Student: The target is the putative fimbrial chaperone YadV from Citrobacter freundii: MFYRPSGLTDIASDAPKKLQWQLRNKNGQAVVHVINPTGYFVSFNSISAIVGGKKYNIKNSMIAPKSEFELSVAGLNGSPGKATIDYIAISDFGGPINGKVEI

The starting design is an 86-residue minibinder: SRKFEIEAPEATMRRDGEKYNALMYVFRSKKTGRILWLLLAANEDGEYLLFVRISGGLGKEFSSSSEEEILEEFRRYAEEFIRENQ

Predicted starting complex, target first:
């Protein structure tokens, strides 16, 4: 059983929710642009893009603090109008943090 | 090794106005369930970054103008993780 004093806020566990996601087209290939404005690493167990009900795996699994990454989406071409980013991040304490972001 | 799943995708990283070509190594231990993330990045000026994180812990960052130094740190973390989690 883990105890956390009531006066502390776990800002690291909020970092995945602060990521900024954008779907872009680069030379006919869909790429996901992600910005981590926080001072924390955001590491993933998994990331997927869901487009038109179809799931595409994204292989890059960690976003460094104060950085921007372009992540390829294998098998997804063109400029899709909408996507959902579905992720499982790993907290600093080892637990999963599930998230969905419509972009 | 069948004891580990290893992926090495490439990405572009931007940080502090610098562009890096990055290679992410992800080691997943089937025995312990622990994950090691090693991100190796280089810019056009010959500056190298290594980011390291093991699941359940905080990340670390190393920088060097020596590829040999940064690769030695990479190898050290990878070998230690494999030794401790197989």

How does it sit on the target?

Tutor: Binder T12 and R14 pair their backbones with target E70 and E68. Binder M13 and L39 rest against target F69, while M24, W37 and R53 gather around target M62. All structures and outcomes here are computed, not measured.

Student: What does S55T do? This binder loop serine only grazes target I90.

Tutor: It is predicted to improve binding and becomes the running best. Threonine also just grazes I90, but binder P9 now meets target N60, and binder W37 gains a hydrogen bond to target S61. The benefit may be indirect.

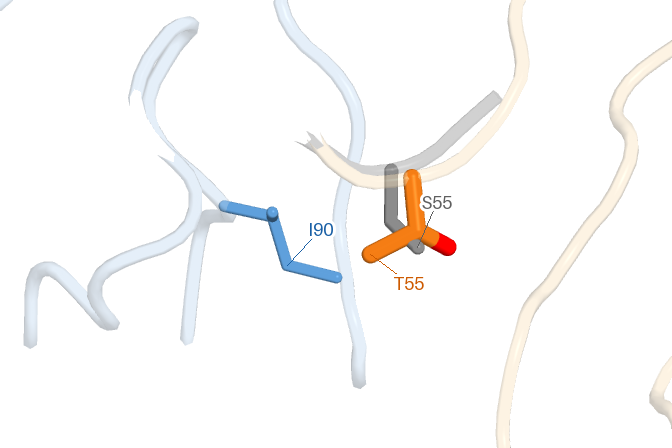
S55T beside target I90, with the old side chain gray, the new one orange and target residues blue. Each close-up shows one of several predicted models, with close polar atoms joined by dashes; the description keeps to bonds found in a majority of the models.

Student: And M13V, in the binder's first strand, where methionine lies against target S67 and F69?

Tutor: The calculation disfavors it, so methionine stays. Valine keeps F69 but misses S67, and binder W37 loses its hydrogen bonds to target S61. The shorter side chain may change how the sheet settles.

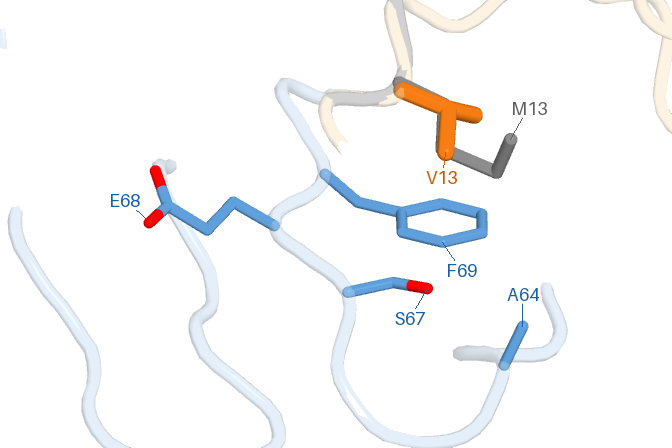
M13V with target A64, S67, E68 and F69.

Student: Suppose A11G, G56Y and G57D come together. Binder A11 brushes target N60 and F69 through L71, while both loop glycines skim target D92.

Tutor: By the model, that design is less likely to bind, and it is dropped. The new residues make only glancing contacts. A loosened strand, a strained loop or aspartate near acidic D92 could be responsible, but their effects cannot be separated.

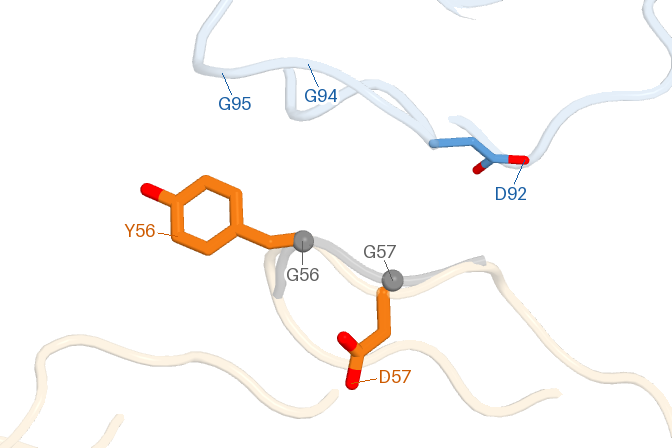
G56Y and G57D with target D92, G94 and G95.

Student: What about L39V, in the binder's third strand? Leucine leans on target F69.

Tutor: This substitution is favored by the calculation and joins S55T in the running best. Valine touches both target M62 and F69. Binder M24 shifts from M62 to target L71, and binder Y25 and V26 engage target S61. A smaller side chain probably lets the neighboring strand fit closer.

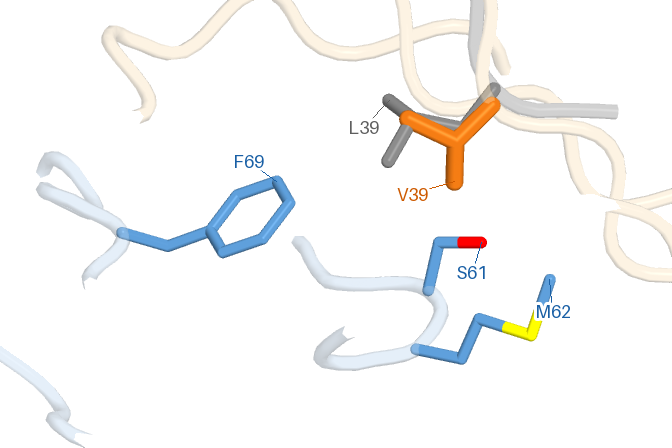
L39V with target S61, M62 and F69.

Student: How do P9S, M13V and K60E fare together? Binder P9 contacts target K59 and N60, M13 contacts target S67 and F69, and K60 hardly reaches target F41.

Tutor: They are predicted to improve binding, and all three are carried forward. Serine keeps K59, valine keeps F69, and glutamate remains peripheral, while binder R53 loses its salt bridge to target D92. These contacts don't explain the gain. No substitution can be credited individually, and M13V alone was disfavored in an earlier background.

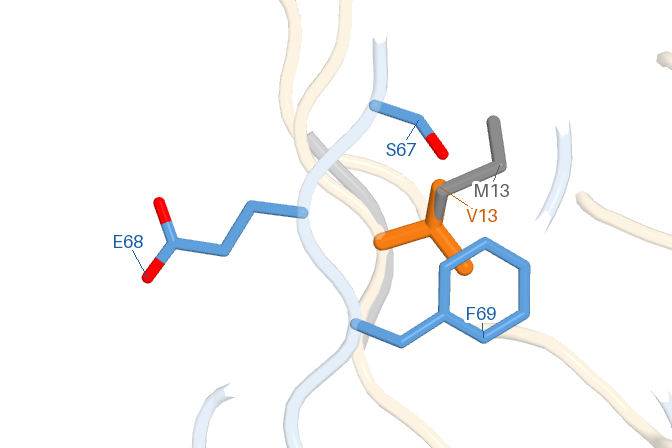
M13V with target S67, E68 and F69.

Student: Binder S9 now sits against target K59. What happens with S9N?

Tutor: The model makes binding less likely, so serine stays. Asparagine hydrogen-bonds to the K59 backbone, but binder Y25 and V26 let go of target S61. Accommodating the new bond may disturb the second strand.

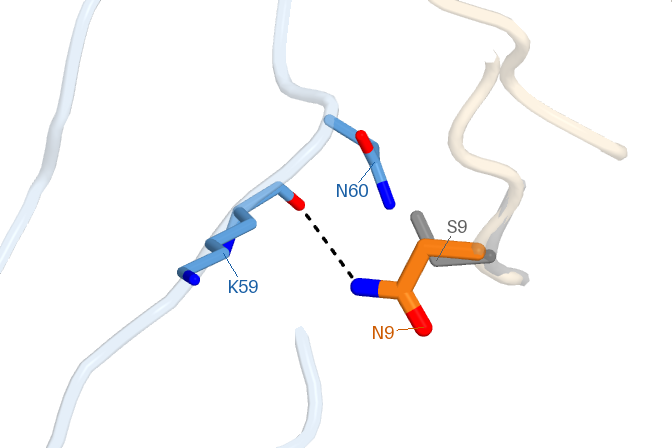
S9N with target K59 and N60.

Student: What of R14A, where the binder's backbone pairs with target E68?

Tutor: Predicted binding is about the same, and the running best keeps arginine. Alanine preserves the pairing, which suggests that the backbone does the work here.

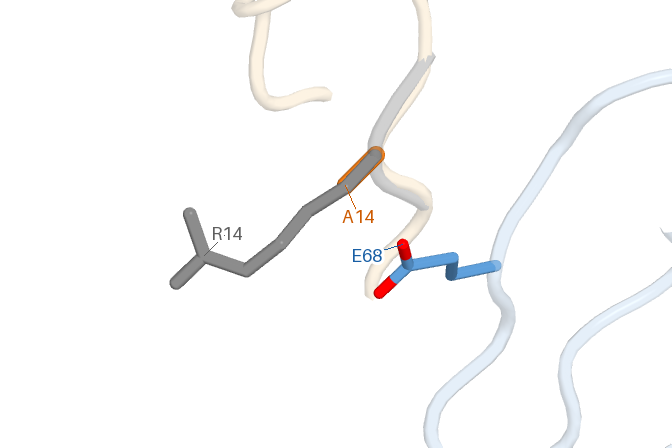
R14A with target E68.

Student: Next door, binder R15 hydrogen-bonds to the backbone of target P65 and rests on S67. How does R15M do?

Tutor: The calculation has no real preference, so R15 remains. Methionine keeps the S67 contact without the hydrogen bond, which therefore seems dispensable.

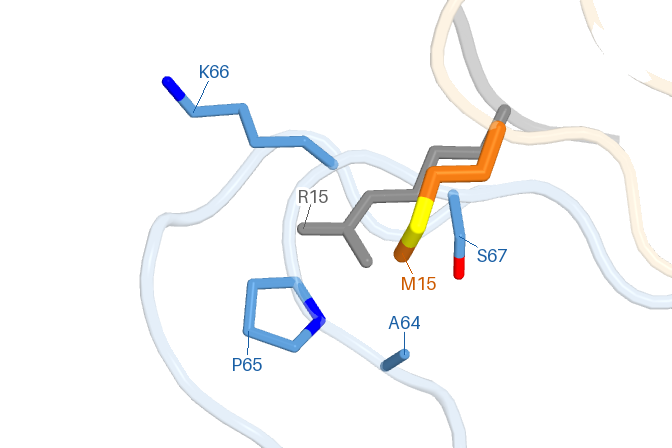
R15M with target A64, P65, K66 and S67.

Student: And R28S? This arginine, in the binder's second strand, hydrogen-bonds to the backbone of target N45.

Tutor: It is predicted to impair binding and is set aside. Serine makes no lasting target contact, and the bond from binder Y25 to target S61 disappears. Serine is probably too short to reach N45.

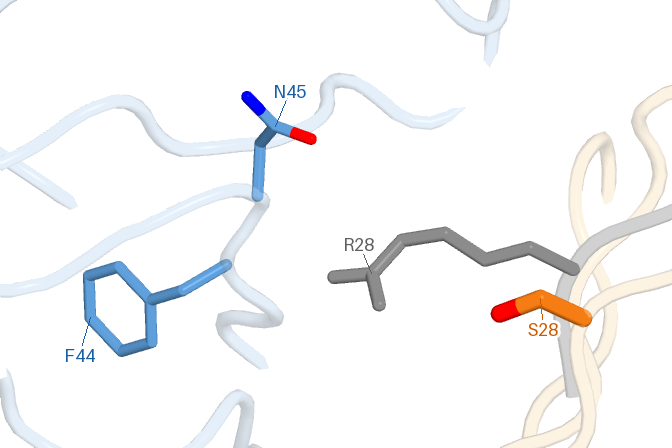
R28S with target F44 and N45.

Student: Consider R14N, L58H and G59Q together. Binder R14 pairs with target E68, while in a binder loop L58 lies on target D92 and G59 grazes target F41.

Tutor: The calculation strongly disfavors this design, and none of it is kept. Asparagine maintains the pairing and glutamine contacts F41, but histidine has no steady partner. Binder W37 and R53 lose hydrogen bonds to the backbones of target F44 and I90, although R53 regains its salt bridge. Since position 14 tolerates alanine, the loop substitutions are the likelier cause, but neither is isolated.

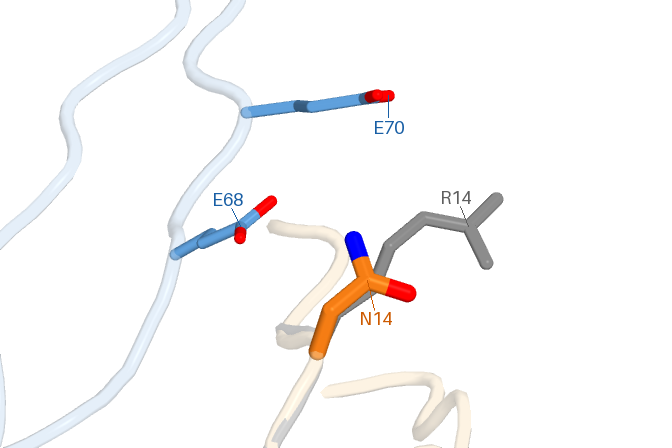
R14N with target E68 and E70.

Student: What does Y25F do, given that binder Y25 bonds through its backbone to target S61?

Tutor: It leaves predicted binding essentially unchanged, and tyrosine stays. Phenylalanine makes the same backbone bond, so the hydroxyl appears unnecessary.

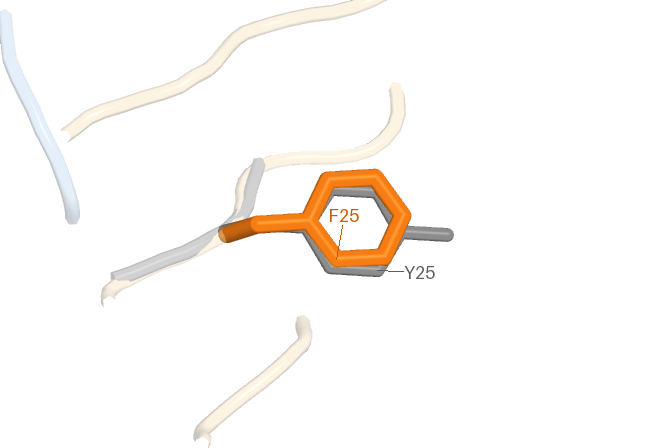
Y25F, with no target residue near enough to be drawn.

Student: Binder V39 touches target M62 and F69. What if V39L restores the leucine?

Tutor: That design is less likely to bind, by the model, so valine is retained. Leucine contacts only F69, and binder M24 moves from target N60 and F69 back to M62. This supports the idea that extra bulk here displaces a neighbor.

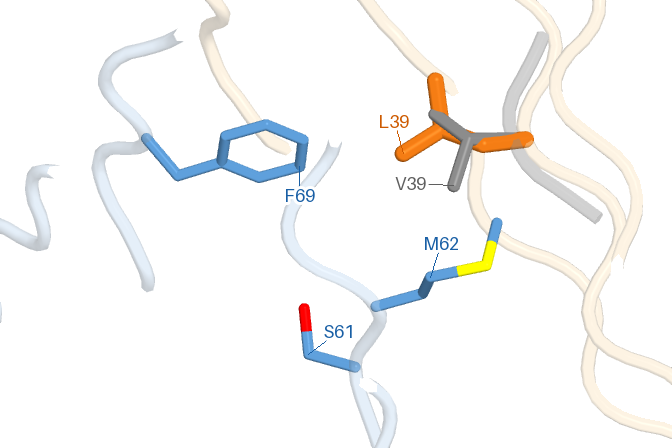
V39L with target S61, M62 and F69.

Student: How about R53I, in the binder's fourth strand? Arginine lies against target M62 and hydrogen-bonds to target S43 and the backbones of I90 and S91.

Tutor: It is predicted to impair binding greatly, and arginine stays. Isoleucine fits against target F41, S43 and M62, but its side chain cannot form hydrogen bonds. Binder Y25 and V26 also lose target S61. Nonpolar contact apparently cannot replace arginine's polar network.

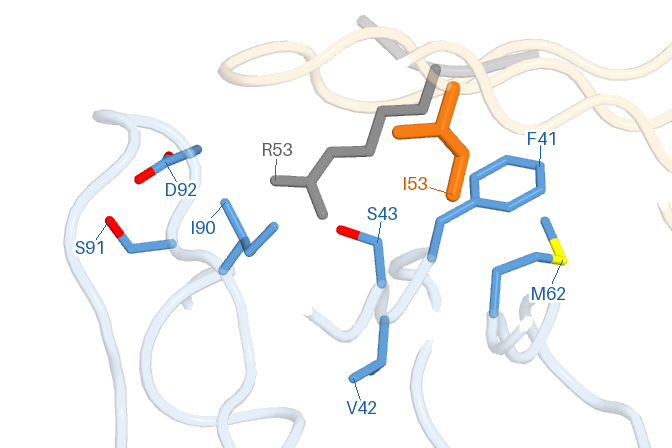
R53I with target F41, S43, M62, I90, S91 and D92.

Student: And R15L, at the binder arginine that reaches target P65 and S67?

Tutor: The design is about as likely to bind, by the model, so the running best stands. Like methionine, leucine keeps S67 and gives up the P65 bond, again suggesting that simple contact suffices.

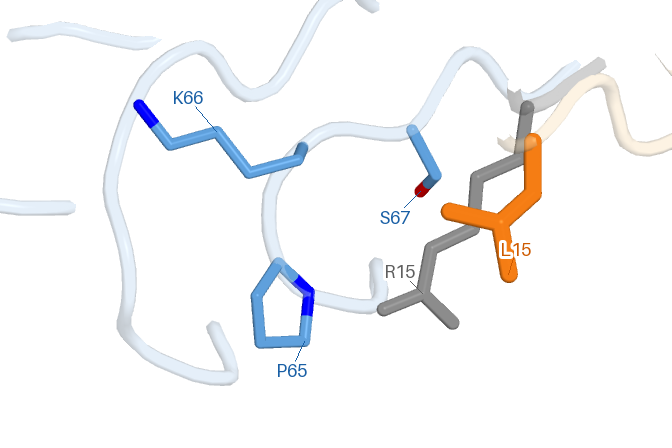
R15L with target P65, K66 and S67.

Student: What follows from R28G, where the binder's arginine bonds to the target N45 backbone?

Tutor: Glycine is disfavored by the calculation and is not adopted. As with serine, steady contact vanishes, and binder M24 and Y25 lose their links to target N60 and S61, respectively. Both results point to a need for arginine's reach.

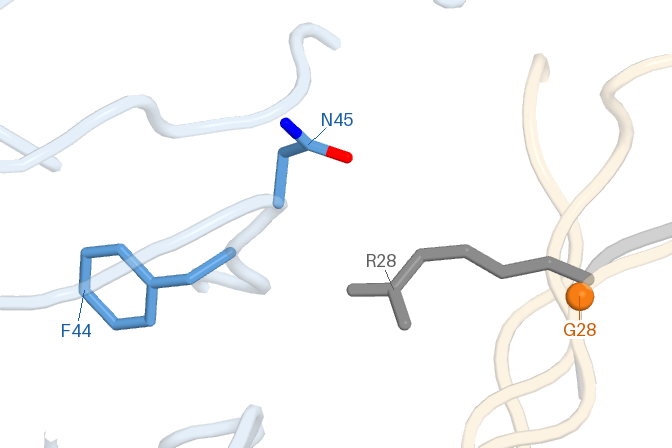
R28G with target F44 and N45.

Student: What about G59L? This binder loop glycine only skims target F41.

Tutor: By the model, binding is far less likely, so glycine stays. The binder cannot be placed reliably, leaving no new contacts to interpret. The loop may need glycine's small size or unusual backbone angles, which would also fit the design containing G59Q.

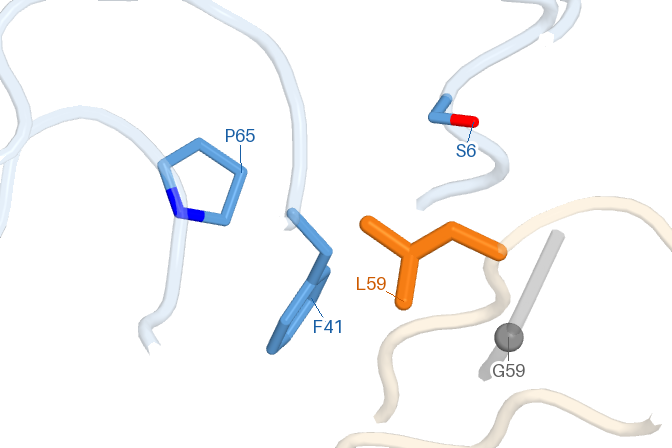
G59L with target S6, F41 and P65.

Student: Which design comes out best overall?

Tutor: The one carrying P9S, M13V, L39V, S55T and K60E. The calculation favors it far above the start, and its interface is predicted with confidence.

Its sequence is: SRKFEIEASEATVRRDGEKYNALMYVFRSKKTGRILWLVLAANEDGEYLLFVRITGGLGEEFSSSSEEEILEEFRRYAEEFIRENQ

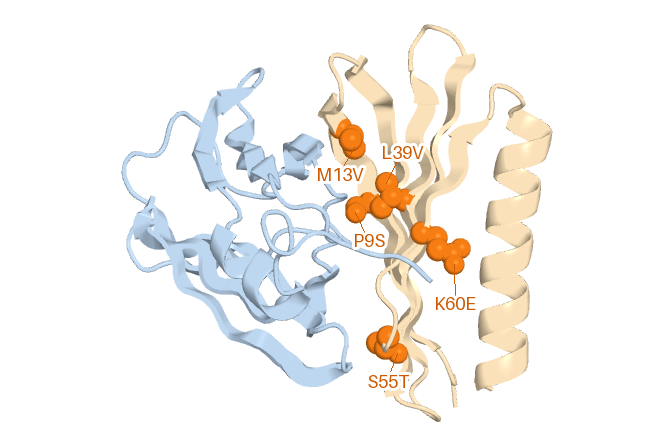
The final complex, with the target pale blue, the binder pale orange and side chains that differ from the start as orange spheres.

Student: So what does this target want from a binder?

Tutor: The predictions favor a sheet whose backbone bonds to target E70, E68 and S61 through binder positions 12, 14 and 25. Side chains seem to matter little at 14 and 25, and position 15 accepts methionine or leucine.

They also favor closely fitted nonpolar side chains around target M62 and F69, with valine preferred to leucine at binder position 39. Binder V13, M24 and W37 complete that patch, F51 covers target F41 and A64, and L58 meets target D92, though those roles rest mainly on modelled contacts. Long hydrogen-bond donors suit the target's exposed backbone, with binder R28 reaching N45 and binder R53 reaching I90 and S91. Threonine is preferred to serine at binder position 55, and serine to asparagine at 9.

The predictions argue against shortening R28 or adding bulk at 39, and most strongly against trading R53 for a nonpolar residue or putting a large side chain in place of G59.